A tryptophan juts from a helix at one end of the binding site on ParE, a plasmid stabilization system protein from Cytophagales. From there the site runs across helices, strands and loops, mixing greasy side chains with polar and positively charged ones.

Here is the target: MVSRIIEWSPRARNEFDKIVAYLINKWGKSSAIKFINRVEEVLAHISKSPNIYPQSGQRKHVRRCVVAKQVSLYFKVDELKIELVTFFDTRLNPSKKKL

And here is the starting design, an 85-residue minibinder: MTEIEKKMEFFIYFLLGAATYTPFDPDNPDFSMMSEEEAEKLFKDEVKAQIKNNSSLSKDDVKYLKKNYDKYLKKFMKEHKKRRQ

Structure prediction before any mutation:
């Protein structure tokens, strides 16, 4: 089995960093570390079986993965890579519609 | 196991992770584990999304999912309840 490489878009990096900063500020470093570990577990699952995640509406090849109660990850699947498009956190974006 | 059965087992396991995630404090409302109602809604919404939006599933895969929905829901909810303990 060939695992695809993970590529972080600038938007995905920025949104991930916002969630981590929020967790550090609100709940402390241990909460942020647990979230980072959860995301690493999710990325490992995506790399092994990316096609079990549904596509996100009309956006071409974008799939959505529920990471936690308030957080979803959006990504694209390519022959050689998984491209992380963004993280969406409903606590940090309460007025926005989900992607 | 068939390929669709393998996919469903991985999918259920992944959804359990999302439904049971709690970073450290069960009294923390931002990070509480999903309730049984929330977990059931997650399963229903994610299976519906598979049927509607996953072009990797064949027509036979979709038929399998619809036929076996209750079996996988029961399995998922049993595991979620166990982990909430």

Every structure and outcome below is a model's prediction, plausible but never measured. Each mutant is compared with the baseline, the best design up to that point.

Problem: Binder Phe10, in helix 1, grazes target Ser49 and Ile52, while binder loop residue Pro23 touches target Lys34 and makes a backbone hydrogen bond to it. Is F10H/P23E likely to strengthen binding?

Solution: No, it is probably neutral, and the baseline stays. Both new side chains only skim the target, suggesting that neither old one is essential here.

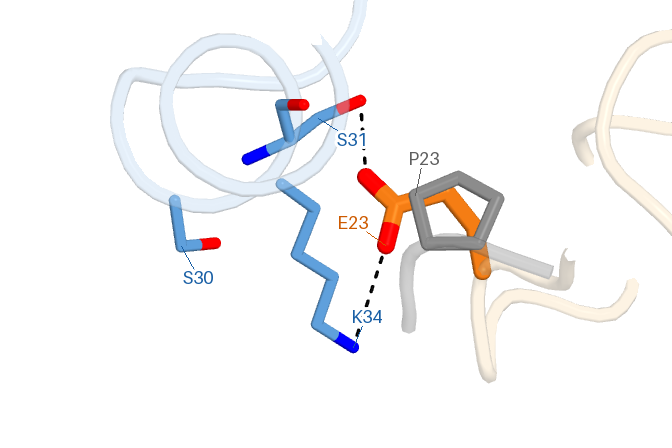
P23E near target Ser31 and Lys34, with the old side chain gray, the new one orange and target residues blue. Dashes in these pictures mark polar contacts in a single prediction; the text follows the consensus of the predictions, so the two can differ.

Problem: Binder Phe14, in helix 1, rests against target Val42, His45, Tyr53, Cys65 and Val66. What happens to predicted affinity when F14Q is introduced?

Solution: Predicted affinity rises sharply, and this mutant becomes the baseline. The glutamine keeps only target Tyr53, while binder Phe11, Asn54 and Ser56 gain contacts and Pro23 lets go of target Lys34. A smaller, polar side chain may let the surrounding interface settle better.

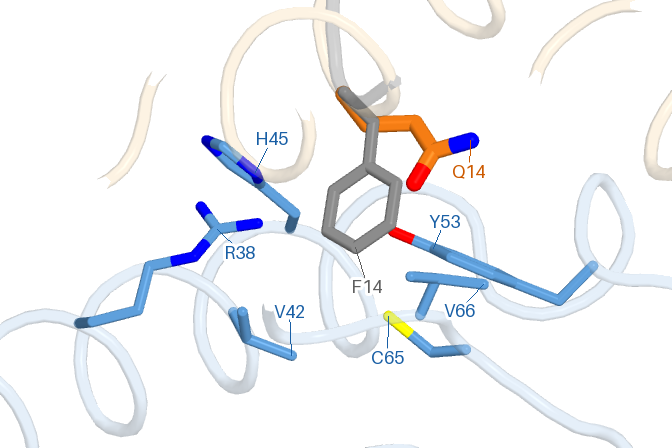
F14Q among target Val42, His45, Tyr53 and Val66.

Problem: In the binder's loops, Tyr21 lies against target Phe35, Arg38 and Ala68, and Ser56 touches target Asn51 and hydrogen-bonds to Arg63. Which is predicted to bind more strongly, Y21F/S56D or the baseline?

Solution: Neither; they look equivalent, so the baseline stands. The phenylalanine keeps the ring's contacts and adds target Lys34, and the aspartate forms a salt bridge with target Arg63. Losses elsewhere may offset these gains.

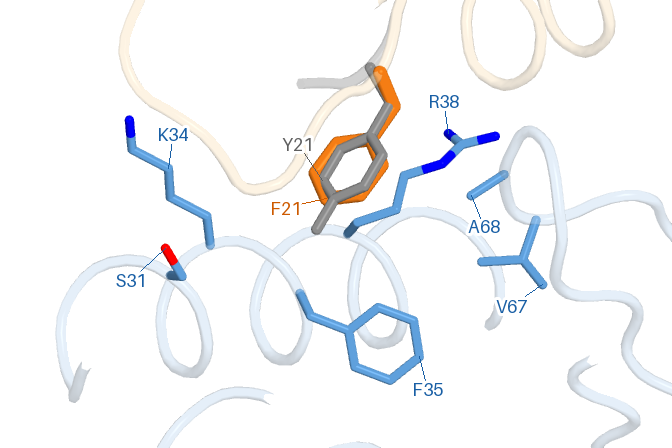
Y21F beside target Lys34, Phe35, Arg38 and Ala68.

Problem: Binder loop residue Asn54 touches target Pro54 and hydrogen-bonds to target Asn51, Gln55 and Arg63. Its neighbor Ser55 also bonds to target Gln55. Does predicted binding survive N54D/S55T intact?

Solution: No, it weakens in the model, and both swaps are dropped. The aspartate finds no stable partner, the threonine only brushes target Gln55, and binder Asn53 loses its backbone bond to that residue. This network probably needs precisely placed donors and acceptors, though either swap could be responsible.

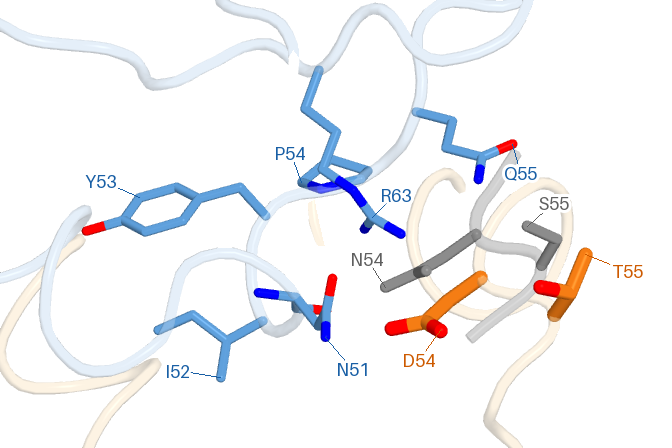
N54D/S55T with target Asn51, Pro54, Gln55 and Arg63.

Problem: Binder Gly17, in helix 1, just reaches target Arg38, and binder Ala49, in helix 2, sits against target Pro54. Is G17N/A49Y likely to strengthen binding?

Solution: No, it probably weakens it greatly, so the baseline holds. The model cannot place this mutant reliably, leaving no contacts to read. Both swaps add bulk where there may be little room.

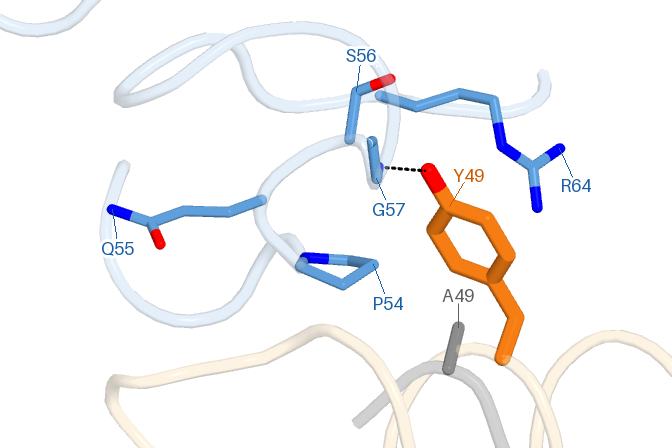
A49Y near target Pro54, Gln55 and Arg64.

Problem: In the baseline, the backbone of binder Pro23 hydrogen-bonds to target Ser31, and binder Ala49 meets target Pro54. What happens to predicted affinity with P23E/A49Y?

Solution: Predicted affinity falls steeply, and the mutant is set aside. Again no dependable binding arrangement emerges. P23E is tolerated in an earlier pairing, on a different baseline, so suspicion leans toward the bulky tyrosine.

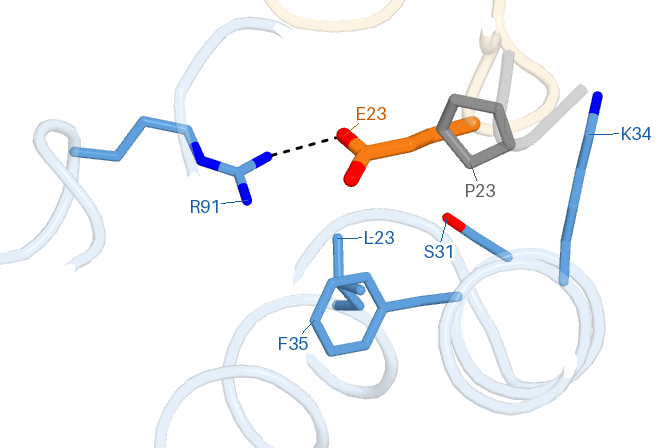
P23E near target Leu23, Ser31, Lys34 and Phe35.

Problem: Binder Phe10 now lies against target His45, Ser49 and Ile52, with binder Ala49 still on target Pro54. How does F10Y/A49L rank against the baseline?

Solution: The baseline is predicted to bind more strongly, and it stays. The tyrosine adds hydrogen bonds to target His45 and the leucine keeps target Pro54, but binder Asn54 loses its backbone bond to target Gln55. Perhaps the larger leucine nudges the nearby loop out of position.

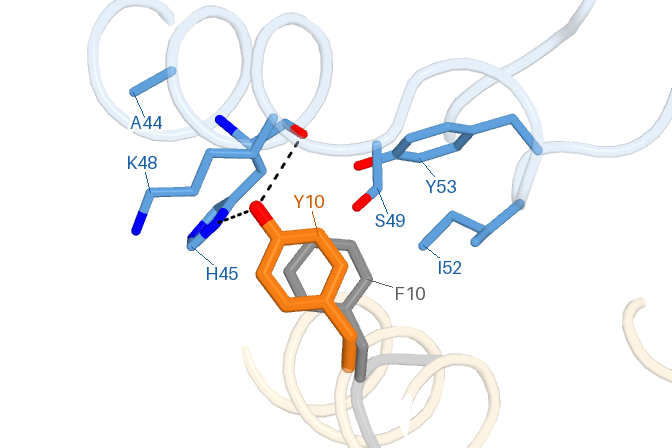
F10Y beside target His45, Lys48, Ser49 and Ile52.

Problem: Binder Gln14 leans on target Tyr53. Does predicted binding survive Q14R intact?

Solution: No, it is expected to weaken, so glutamine remains. The arginine still reaches target Tyr53, but binder Phe11 and Asn54 give up contacts that came with F14Q. Its length or positive charge may fit poorly beside target His45.

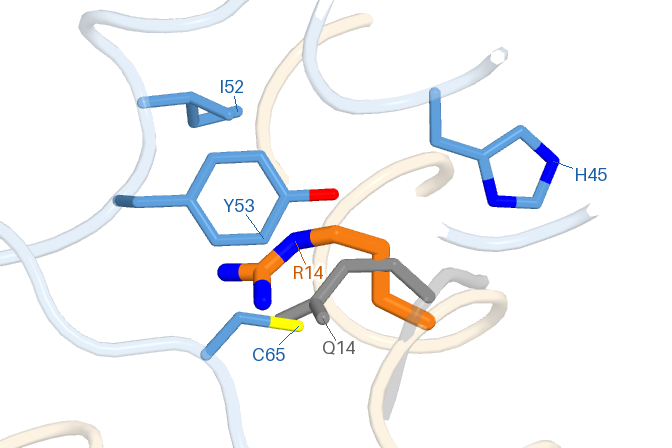
Q14R with target His45, Ile52 and Tyr53.

Problem: Binder Pro23 bonds through its backbone to target Ser31, and binder Ser55 hydrogen-bonds to target Gln55. Is P23N/S55Y likely to strengthen binding?

Solution: No, it probably weakens it severely, and neither swap is kept. With the binder's placement uncertain, contacts cannot explain why. Losing proline may loosen one loop, or tyrosine may crowd the other.

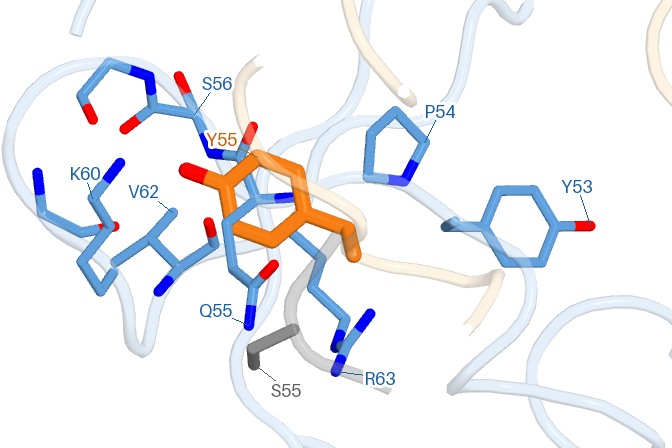
S55Y, laid onto the baseline's pose, near target Gln55, Arg59 and Arg63.

Problem: Binder Phe10 covers target His45, Ser49 and Ile52, while binder Tyr21 meets target Phe35, Arg38 and Ala68. What happens to predicted affinity with F10E/Y21F?

Solution: It holds steady in the model, and the baseline is unchanged. The glutamate hydrogen-bonds to target Ser49, binder Gln14 gains a bond to target His45, and binder Phe21 preserves the ring's contacts. New polar links may compensate for the lost packing.

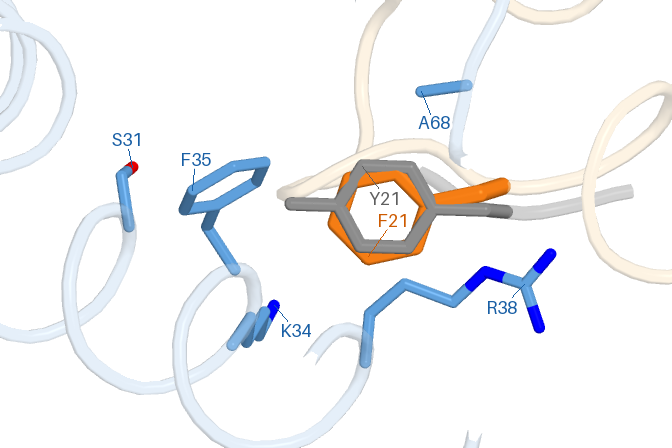
Y21F among target Lys34, Phe35, Arg38 and Ala68.

Problem: Take binder Phe10 again, on target His45, Ser49 and Ile52, along with binder Ala49 on target Pro54. Does predicted binding survive F10Q/A49V intact?

Solution: No, modelled binding weakens, and the baseline stays. The glutamine bonds to target Ser49 and the valine keeps target Pro54, but binder Tyr13 loses target His45. Since the similar glutamate is tolerated at binder position 10, the branched valine is the likelier cause.

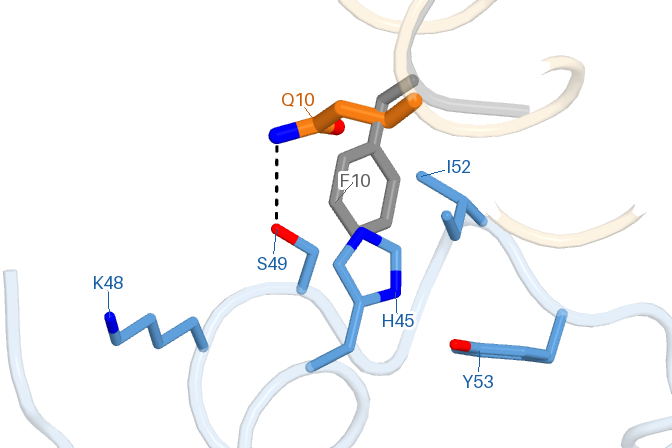
F10Q near target His45, Ser49 and Ile52.

Problem: Binder Ala18, in helix 1, nestles against target Val66, and binder Ser55 hydrogen-bonds to target Gln55. Which should bind more strongly, A18K/S55D or the baseline?

Solution: The baseline, by a wide predicted margin, so it carries on. The mutant yields no trustworthy complex. A long, charged lysine plausibly suits the greasy valine poorly, though the aspartate could also upset its loop.

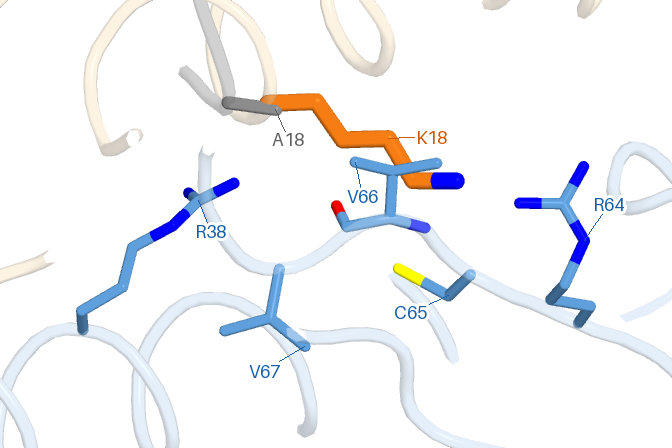
A18K, laid onto the baseline's pose, near target Arg38, Val66 and Val67.

Problem: Binder Lys7, in helix 1, touches target Ile52, and binder loop residue Phe31 rests on the target's tryptophan, Trp27. Is K7F/F31K likely to strengthen binding?

Solution: Yes, likely, and this becomes the baseline. Each position keeps its partner, and binder Gln14 adds target His45 and Ile52, although binder Ser56 loses its contacts. Phenylalanine may match the hydrophobic isoleucine better, while lysine can lie along a tryptophan ring. The two effects cannot be separated here.

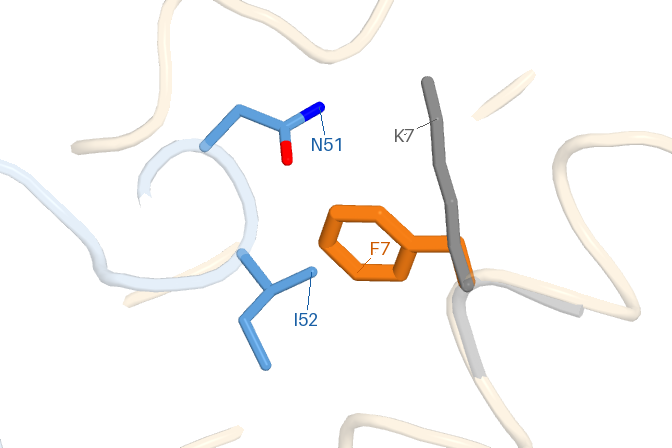
K7F beside target Asn51 and Ile52.

Problem: Binder Gln14 now touches target His45, Ile52 and Tyr53, while binder loop residue Asp25 has no lasting contact. What happens to predicted affinity with Q14D/D25E?

Solution: Predicted affinity rises, and both swaps join the baseline. Binder Asp14 hydrogen-bonds to target His45 and Tyr53, binder Glu25 reaches target Trp27, and binder Ser56 recovers its contacts. A short acceptor at one position and extra reach at the other may both contribute.

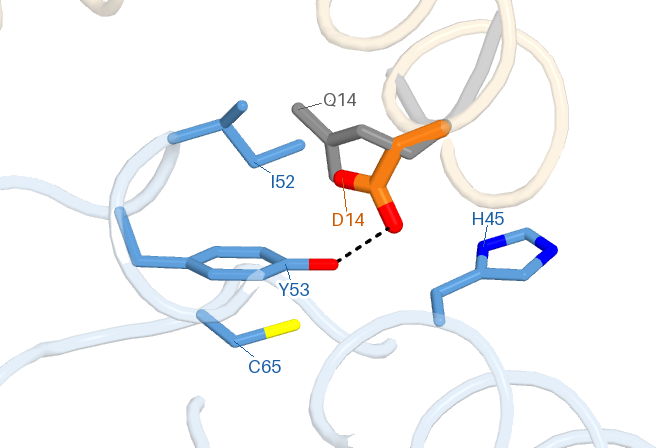
Q14D with target His45, Ile52 and Tyr53.

Problem: Binder Phe10 spans target His45, Lys48, Ser49 and Ile52, and binder Ala18 still abuts target Val66. Does predicted binding survive F10L/A18W intact?

Solution: No, computed binding weakens drastically, and the swaps are discarded. The model settles on no reliable placement. As with lysine at binder position 18, the likely trouble is a large side chain in an alanine-sized space, although the leucine may share the blame.

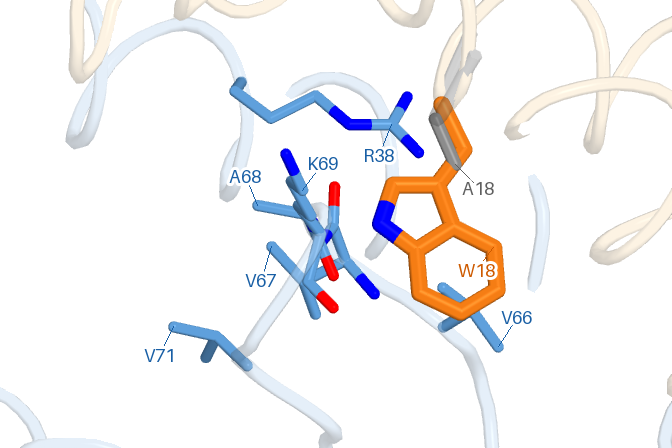
A18W, laid onto the baseline's pose, near target Arg38, Val66 and Ala68.

Problem: Binder Phe10 holds that same patch. Binder Tyr21 touches target Lys34, Phe35, Arg38 and Ala68, and in this baseline also hydrogen-bonds to the Phe35 backbone. How does F10L/Y21F rank against the baseline?

Solution: The baseline is expected to bind more strongly and is retained. The leucine reaches only target Ile52, and the phenylalanine lacks the hydroxyl for the backbone bond. The earlier, neutral Y21F mutants have no such bond to lose, so either swap could matter here.

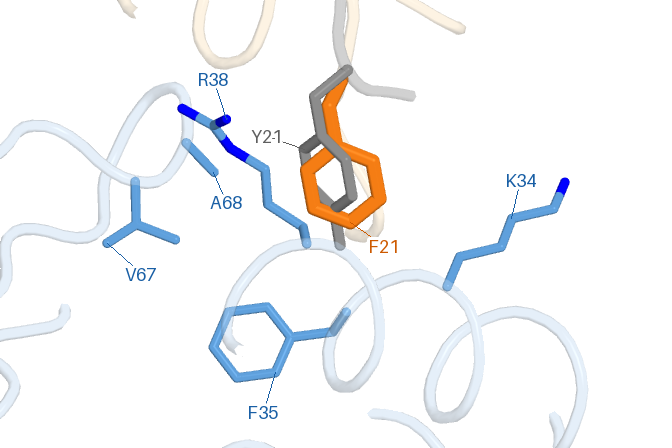
Y21F against target Lys34, Phe35, Arg38 and Ala68.

The best design overall carries K7F/F14D/D25E/F31K relative to the start, and it is predicted to bind far better, with a confidently modelled interface.

Its sequence is: MTEIEKFMEFFIYDLLGAATYTPFEPDNPDKSMMSEEEAEKLFKDEVKAQIKNNSSLSKDDVKYLKKNYDKYLKKFMKEHKKRRQ

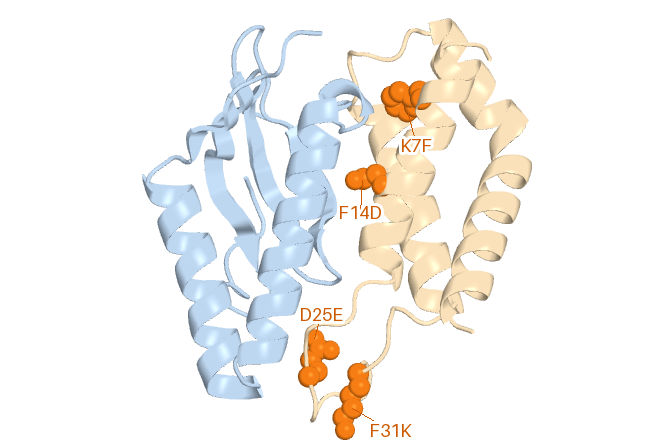
The whole final complex, with the target pale blue, the binder pale orange and side chains that differ from the start as orange spheres.

So what does ParE want from a binder? The clearest preference in the predictions is a compact, polar side chain at binder position 14, facing target His45 and Tyr53. Glutamine outranks both phenylalanine and arginine, and aspartate does better still when paired with D25E.

Around that spot, the favored design places aromatic rings: binder Phe7 and Phe10 on target Ile52, binder Tyr13 on target His45, and binder Tyr21 on target Phe35 and Arg38. Binder positions 10 and 21 allow some change, depending on context. The binder's Phe24, Glu25 and Pro26 gather around target Trp27, while its Glu38 and Glu46 form salt bridges with target Lys69 and Arg64, though no mutant changes those two acids.

The predictions also favor keeping alanine at binder positions 18 and 49, against target Val66 and Pro54, and small hydrogen-bonding residues from binder Asn53 to Ser56, near target Gln55 and Arg63. The evidence comes from paired swaps, but it points consistently away from enlarging either alanine or replacing the binder's Asn54 and Ser55.